Biochemist: How does an antibody grip a largely helical surface where aromatic rings and a leucine lie among charged side chains? That is the problem posed by this DUF503 domain-containing protein from Thermotogota.

The target is: MNIGVVNLRVRLFGVRSLKEKRGILRRLMNDLRKKYNISISEVGAHDSKNFFEIGIAMVNTDKAFIEKVFDAIIDYLELYPGMEVEEAEREVW

The starting Fv is: VH: QVQLVQSGAEVKKPGASVKVSCKAFGYTFTSHAIHWVRQAPGQGLEWVGWINTDNGKTNYAQKFQGRVTMTRDTSISTAYMELSRLRSDDTAVYYCARLQHDELALDIWGQGTMVTVSS VL: DIQMTQSPSSVSASVGDRVTIACRASESVLADLNWYQQRPGKAPQLLIYAASSLQSGVPSRFSGSGSGTDFTLTINSLQPEDFATYYCQQALSSPSTFGGGTKLEIK

Here is the predicted structure of the unmutated complex.
Amino acid sequence: MNIGVVNLRVRLFGVRSLKEKRGILRRLMNDLRKKYNISISEVGAHDSKNFFEIGIAMVNTDKAFIEKVFDAIIDYLELYPGMEVEEAEREVW
Amino acid sequence: QVQLVQSGAEVKKPGASVKVSCKAFGYTFTSHAIHWVRQAPGQGLEWVGWINTDNGKTNYAQKFQGRVTMTRDTSISTAYMELSRLRSDDTAVYYCARLQHDELALDIWGQGTMVTVSS
Amino acid sequence: DIQMTQSPSSVSASVGDRVTIACRASESVLADLNWYQQRPGKAPQLLIYAASSLQSGVPSRFSGSGSGTDFTLTINSLQPEDFATYYCQQALSSPSTFGGGTKLEIK
Repeated sequence: MNIGVVNLRVRLFGVRSLKEKRGILRRLMNDLRKKYNISISEVGAHDSKNFFEIGIAMVNTDKAFIEKVFDAIIDYLELYPGMEVEEAEREVW
Repeated sequence: QVQLVQSGAEVKKPGASVKVSCKAFGYTFTSHAIHWVRQAPGQGLEWVGWINTDNGKTNYAQKFQGRVTMTRDTSISTAYMELSRLRSDDTAVYYCARLQHDELALDIWGQGTMVTVSS
Repeated sequence: DIQMTQSPSSVSASVGDRVTIACRASESVLADLNWYQQRPGKAPQLLIYAASSLQSGVPSRFSGSGSGTDFTLTINSLQPEDFATYYCQQALSSPSTFGGGTKLEIK
């Protein structure tokens, strides 16, 4: 059994309030959870309208598959309008 | 109506470059990434890459890295793909397609641009 | 890269028939599998996304199923306008890859 975690810091553009950010983030986390079958939570930058930080965890029998899913999530975010992934820190064991 | 309209067919010699345009109508251009997909005559579909139309970030298939450049001009809702150092096996129809982000699917396609590379 | 294998490469069928097309991924793509229809001389059109979700405006005779590595597109009650080439596409991993296509010919 392998466990993967990734912490992502994401910059938001064009967000005017914390309420707007929280709506975007809630929808995003629900979409990612459903699409990739992962555990996900906001883990930092809670009081910033310009950033969010999410932690993601996954288990699988194949390390390479975990890495592929994390790469797919980063691409998903990079394709999302008004977002830029600034930092990604991962471990798979 | 939502559509993508591409530039016309091109005939090029080996070693030249081609720049294909893809103009968006009927939706907010910066709300959807554009993917480029090509199809050689009688062949299947091959992914070339994508561009995030909002911030201009790109991702290219490895086989095109160093030869392809994707750009956009948000003031005229237009994406571009430029392919350099053309070879005869680059002869294909080049499609732009809009990403429906939530589904990760290409829901609107341009009509295609035939690029013929011959000596 | 994830390789997508379609079978059969071609099929002949009659109007009213049920046709099934298979797509196999070399490794799991979860449910990130799309189906496209390409009529002769035309651009592809999205039929199915997320393995089984029908795109708006697509007739209900089309359906998709599967997850992981094995996927199926089914056309019930084949119509003359359904003669085309069908492609699957995995959207999980970069580079996104397509199956080789299945050409459907109407007898």

Structural biologist: Every structure and binding effect here comes from computation, not experiment. H: and L: mark the binder's heavy and light chains, each numbered sequentially; target residues have no prefix. Initially, the heavy chain covers Tyr76, Leu79 and Tyr80, and the light chain Tyr36 and Phe65, with salt bridges to Lys35, Lys68 and Glu78. Each step is compared with the reference, the best design so far.

Biochemist: Does H:S31D/H:L99G/H:H101F/L:P95S raise, lower or preserve binding?

Structural biologist: It lowers predicted binding sharply. In the reference's CDR-H3, H:Leu99 rests on Leu79, while H:His101 contacts Tyr76, Leu79 and Tyr80 and hydrogen-bonds to the Tyr76 backbone. Glycine may remove support there, but the variant cannot be placed reliably, and no single mutation can be blamed.

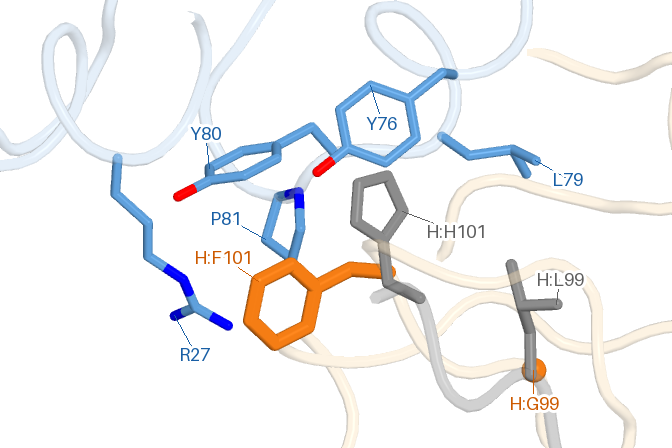
H:H101F and H:L99G near Tyr76, Leu79 and Tyr80, with old side chains gray, new ones orange and target residues blue. In every panel, a dashed line is a polar contact in that particular model; the text counts only contacts that most of the models share.

Biochemist: Is H:N52G/H:K57R worse at binding than the reference?

Structural biologist: Yes, it is predicted to be far worse. In CDR-H2, H:Asn52 hydrogen-bonds to the backbone of Glu78, and H:Lys57 pairs with its carboxylate. Arginine keeps the charge, whereas glycine loses the amide, but without a trustworthy pose that explanation stays tentative.

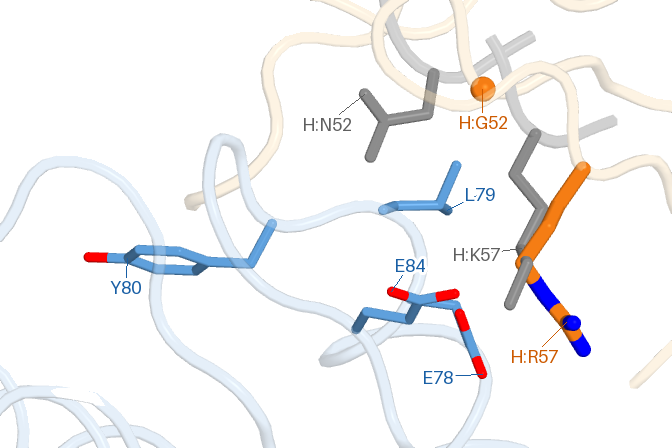
H:K57R and H:N52G near Glu78 and Leu79.

Biochemist: Is H:A33D/H:N59G/H:D102S/L:S28N an upgrade?

Structural biologist: No, a large predicted downgrade. Replacing H:Asp102 removes a like charge near Asp31, but H:Asp33 could put a carboxylate beside nonpolar Leu79. The new contacts are uncertain because no convincing complex emerges.

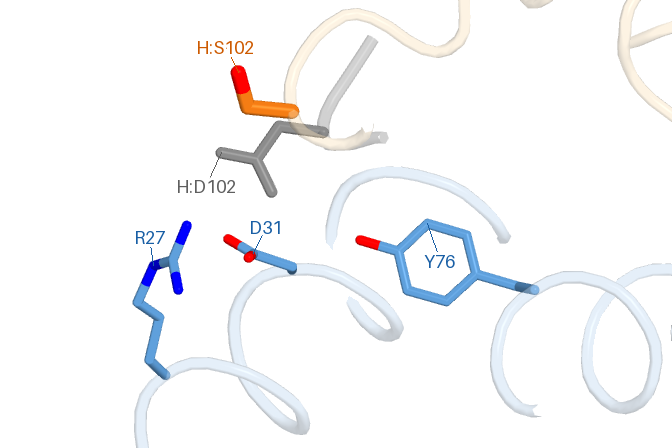
H:D102S, overlaid on the earlier pose, near Arg27, Asp31 and Tyr76.

Biochemist: Would you expect H:T30Q/H:L99R to help engagement?

Structural biologist: No, I expect it to hinder engagement. H:Gln30 makes no steady contact. H:Arg99 still lies against Leu79, and H:Glu103 gains a salt bridge to Lys35, but H:His101 trades Tyr76 and Leu79 for Pro81. The long, charged arginine may unsettle its loop.

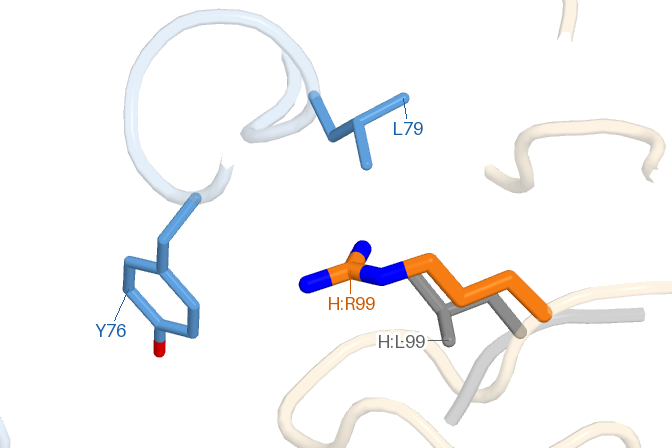
H:L99R beside Tyr76 and Leu79.

Biochemist: Does H:A33P/H:H101Y push affinity up or down?

Structural biologist: Down, in the model. H:Pro33 in CDR-H1 sits more firmly against Leu79 than alanine does, and H:Tyr101 keeps the histidine's interactions, so the contacts do not explain the loss.

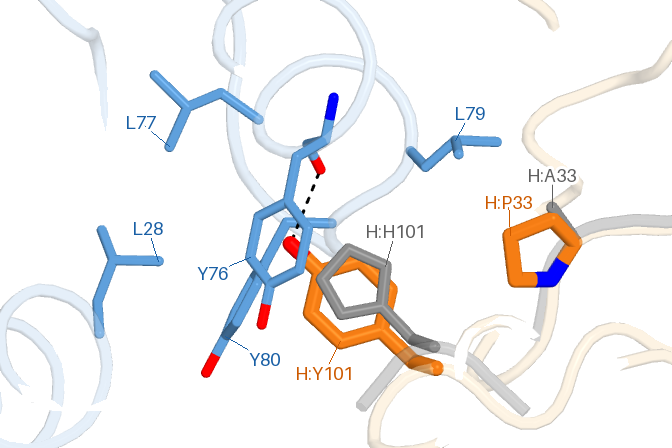
H:H101Y and H:A33P near Tyr76, Leu79 and Tyr80.

Biochemist: True or false: H:F29L and the reference bind about equally.

Structural biologist: True, as predicted. Neither side chain at this CDR-H1 position steadily touches the target. The starting design remains the reference.

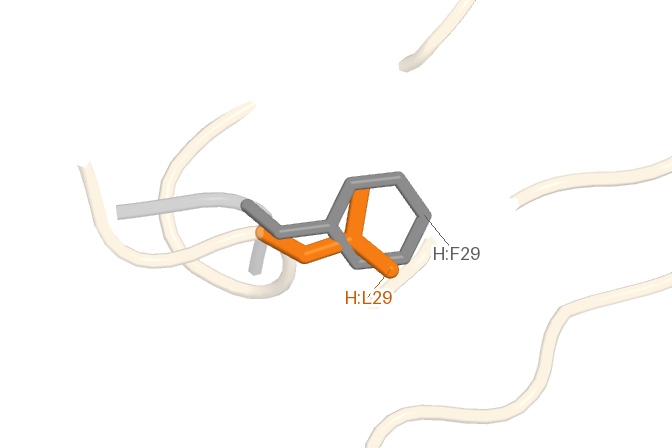
H:F29L, with no target residue close enough to draw.

Biochemist: What does H:W50N/H:H101R do to binding?

Structural biologist: It greatly lowers computed binding. H:Trp50 and H:His101 both press on Leu79 in the reference. Exchanging both rings for an amide and a charge may leave that leucine poorly covered, though the variant has no dependable pose to confirm this.

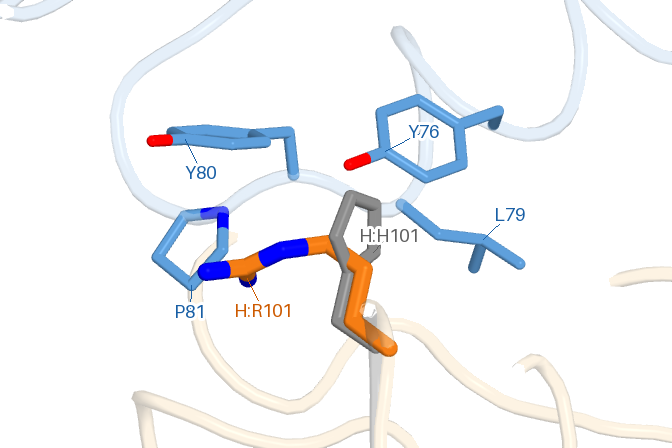
H:H101R near Tyr76, Leu79, Tyr80 and Pro81.

Biochemist: Is H:D54F a worse binder than the reference?

Structural biologist: No, it is predicted to be better. In CDR-H2, H:Asp54 hydrogen-bonds to the Gly82 backbone; phenylalanine gives that up and lies against Phe13 and Gly82. Burying these target loops under a ring probably outweighs a hydrogen bond that water can also supply. This becomes the reference.

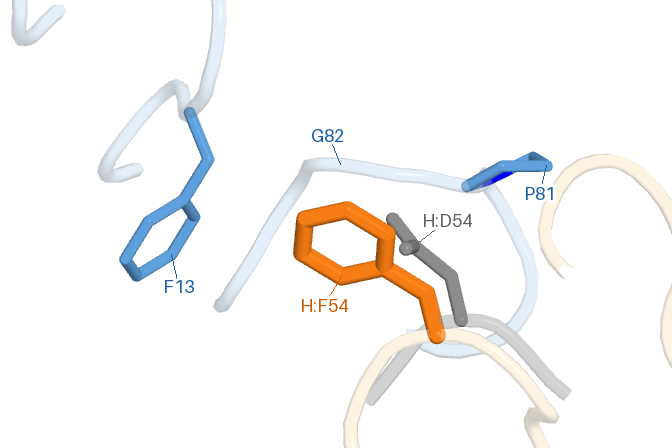
H:D54F beside Phe13, Pro81 and Gly82.

Biochemist: Is H:H32Y/H:F54D an upgrade?

Structural biologist: No, a steep downgrade in the model. H:Tyr32, like the histidine, only grazes Pro81. H:Asp54 touches Pro81 and regains its Gly82 bond but loses Phe13, while H:His101 loses a bond to the Tyr80 backbone. Given the previous step, removing the phenyl ring likely contributes.

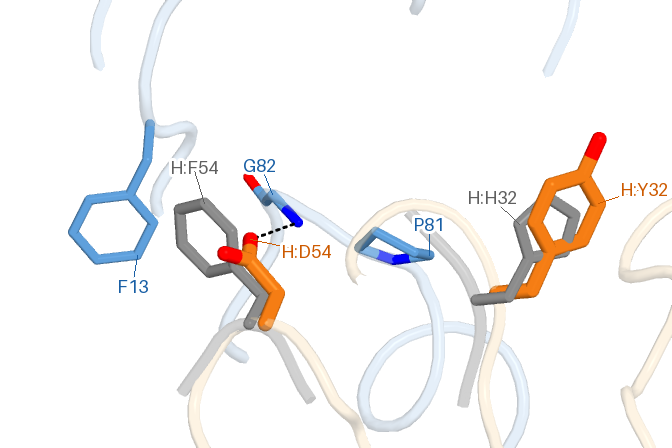
H:F54D and H:H32Y near Phe13, Pro81 and Gly82.

Biochemist: Should H:F54Q help the binder engage?

Structural biologist: No, it is expected to hinder it. Glutamine loses Phe13 and only brushes Gly82. Since it is neutral, this suggests that phenylalanine offers useful packing beyond simply removing a charge.

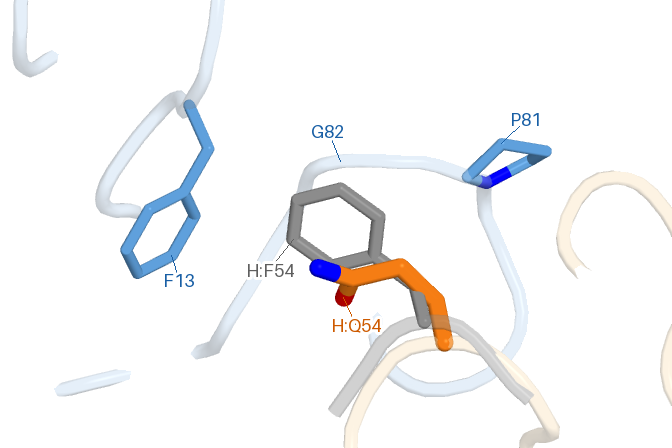
H:F54Q beside Phe13, Pro81 and Gly82.

Biochemist: Which way does H:F54L/H:N59Y/L:S28W/L:L92I move affinity?

Structural biologist: Far down, by prediction. H:Leu54 keeps Gly82 but misses Phe13, and L:Ile92 in CDR-L3 only skims Tyr36 and Ala72, where leucine fits snugly. L:Trp28 meets Phe65 as serine does, and H:Tyr59 finds no steady partner. New hydrogen bonds to Met83 and Asp75 apparently cannot offset the looser packing.

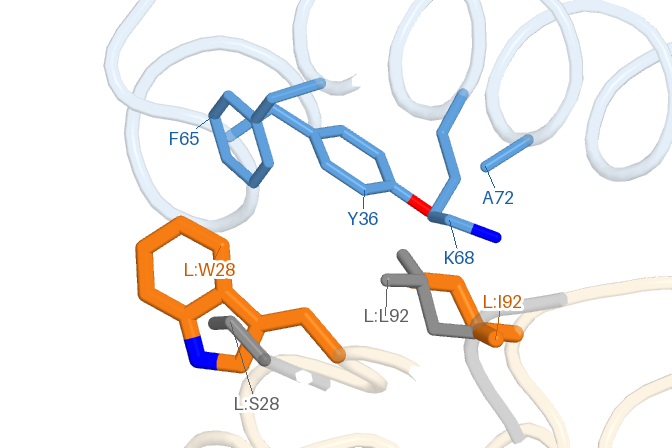
L:L92I and L:S28W near Tyr36, Phe65, Lys68 and Ala72.

Biochemist: Claim: H:H101Q/L:D32L and the reference bind about equally.

Structural biologist: False; its predicted binding is far better. In CDR-L1, L:Leu32 gives up the salt bridge to Lys35 but lies against both Lys35 and Tyr36. H:Gln101 keeps the Tyr76 backbone bond and contact with both tyrosines, losing Leu79 and the Tyr80 bond. The backbone of H:Asp102 now bonds to Lys35, and its charge no longer sits near Asp31. Leucine plausibly suits the lysine's hydrocarbon stem and the neighboring ring, but the mutations' effects cannot be separated. Both enter the reference.

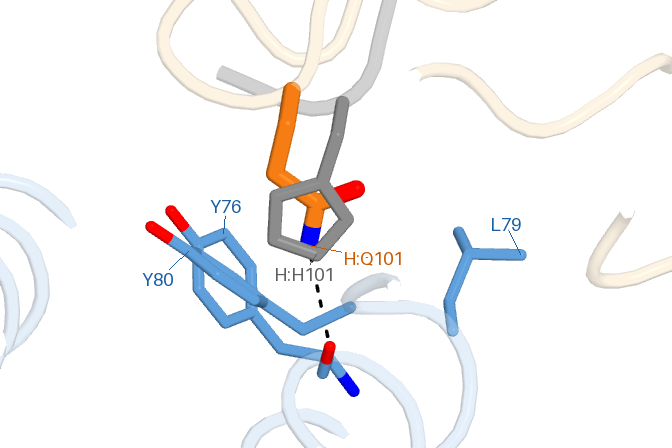
H:H101Q beside Tyr76, Leu79 and Tyr80.

Biochemist: Does H:N52D/H:F54M/H:L99G/L:L30K raise, lower or preserve binding?

Structural biologist: It lowers modelled binding severely. In the reference, H:Asn52 bonds to the Glu78 and Leu79 backbones, H:Phe54 covers Phe13, Pro81 and Gly82, H:Leu99 meets Leu79, and L:Leu30 touches Tyr36 and Phe65. Aspartate lacks the amide's hydrogen-bond donor, and lysine brings charge to an aromatic patch, but these are only possible causes, since the variant's placement is unresolved.

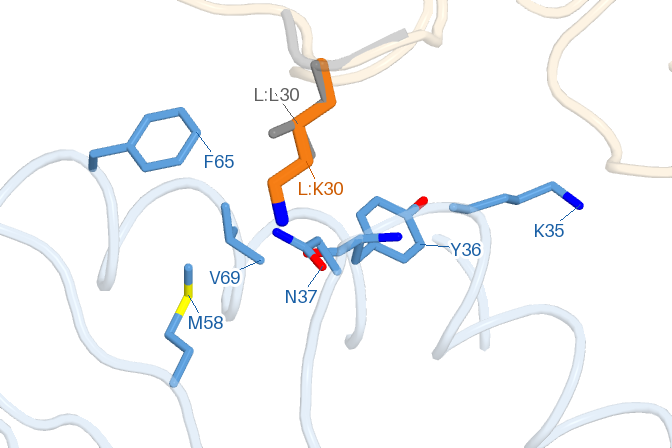
L:L30K, overlaid on the earlier pose, near Tyr36, Phe65 and Val69.

Biochemist: Is H:H32Y/H:W50N/H:Q101F/L:S94R worse than the reference?

Structural biologist: No, it is predicted to bind better. H:Phe101 loses the Tyr76 hydrogen bond but spreads across Tyr76, Leu79, Tyr80 and Pro81, a good chemical match for a ring, and its backbone bonds to Lys35. L:Arg94 forms a salt bridge with Asp75, which serine scarcely reaches. H:Asn50 loses Glu78 but keeps Leu79, now joined by H:Asn52, and H:Tyr32 remains marginal at Pro81. All three new heavy-chain residues also appear in earlier losing combinations, so context seems to matter. The whole set carries forward.

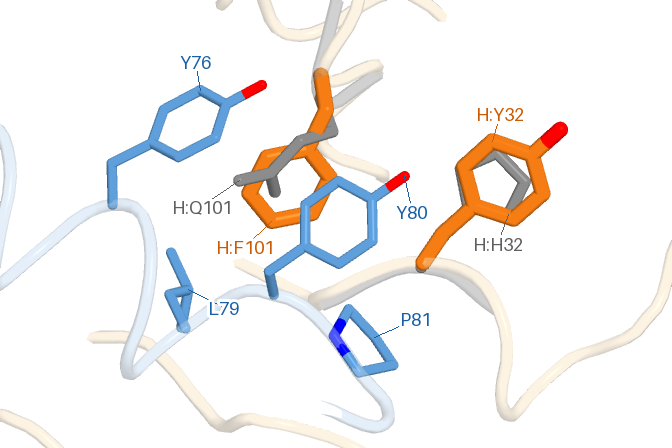
H:Q101F and H:H32Y near Tyr76, Leu79, Tyr80 and Pro81.

Biochemist: Is H:A33V/L:L92N an upgrade?

Structural biologist: No, a large computed downgrade. H:Val33 touches Leu79 as alanine does, but H:Asn50 and H:Asn52 lose their packing there, perhaps through crowding. L:Leu92 rests on Tyr36 and Phe65, whereas polar L:Asn92 only brushes Tyr36 and Ala72, and L:Ser93 loses Lys68. Either mutation could be responsible.

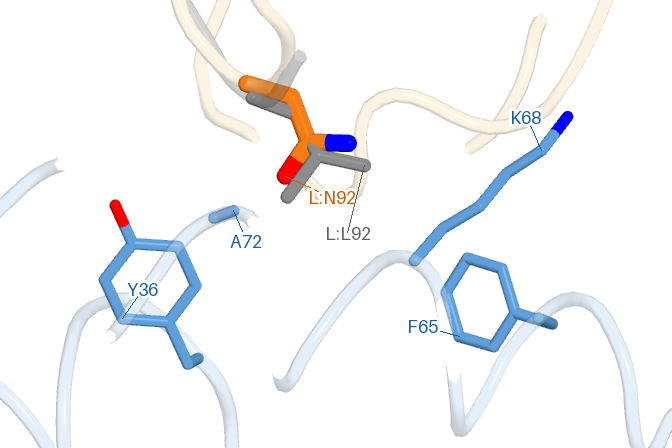
L:L92N near Tyr36, Phe65, Lys68 and Ala72.

Biochemist: Which design is best overall?

Structural biologist: The one carrying H:H32Y/H:W50N/H:D54F/H:H101F/L:D32L/L:S94R relative to the start. Its predicted binding is far better, and its interface is confidently modelled.

Its sequence is: VH: QVQLVQSGAEVKKPGASVKVSCKAFGYTFTSYAIHWVRQAPGQGLEWVGNINTFNGKTNYAQKFQGRVTMTRDTSISTAYMELSRLRSDDTAVYYCARLQFDELALDIWGQGTMVTVSS VL: DIQMTQSPSSVSASVGDRVTIACRASESVLALLNWYQQRPGKAPQLLIYAASSLQSGVPSRFSGSGSGTDFTLTINSLQPEDFATYYCQQALSRPSTFGGGTKLEIK

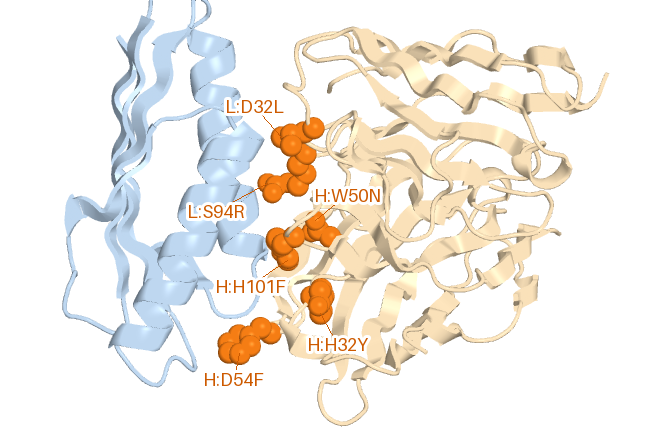
The whole final complex, with the target pale blue, the binder pale orange and side chains that differ from the start as orange spheres.

Biochemist: So what does this target want from a binder?

Structural biologist: The predictions favor nonpolar cover with polar links around it. The clearest preference, isolated by single mutations, is H:Phe54 against Phe13 and Gly82. From combined changes, they favor H:Phe101 over Tyr76, Leu79, Tyr80 and Pro81, though glutamine also serves; small H:Ala33 and nonpolar H:Leu99 near Leu79; and L:Leu30, L:Leu32 and L:Leu92 around Tyr36. The best model also has H:Asn52 bonding to the target backbone, with H:Lys57, L:Glu27 and L:Arg94 pairing with Glu78, Lys68 and Asp75, respectively.

They disfavor aspartate or glutamine in place of H:Phe54. Less certainly, they argue against glycine at contact positions, crowding or charge beside Leu79, and replacing L:Leu92 with a polar or beta-branched side chain.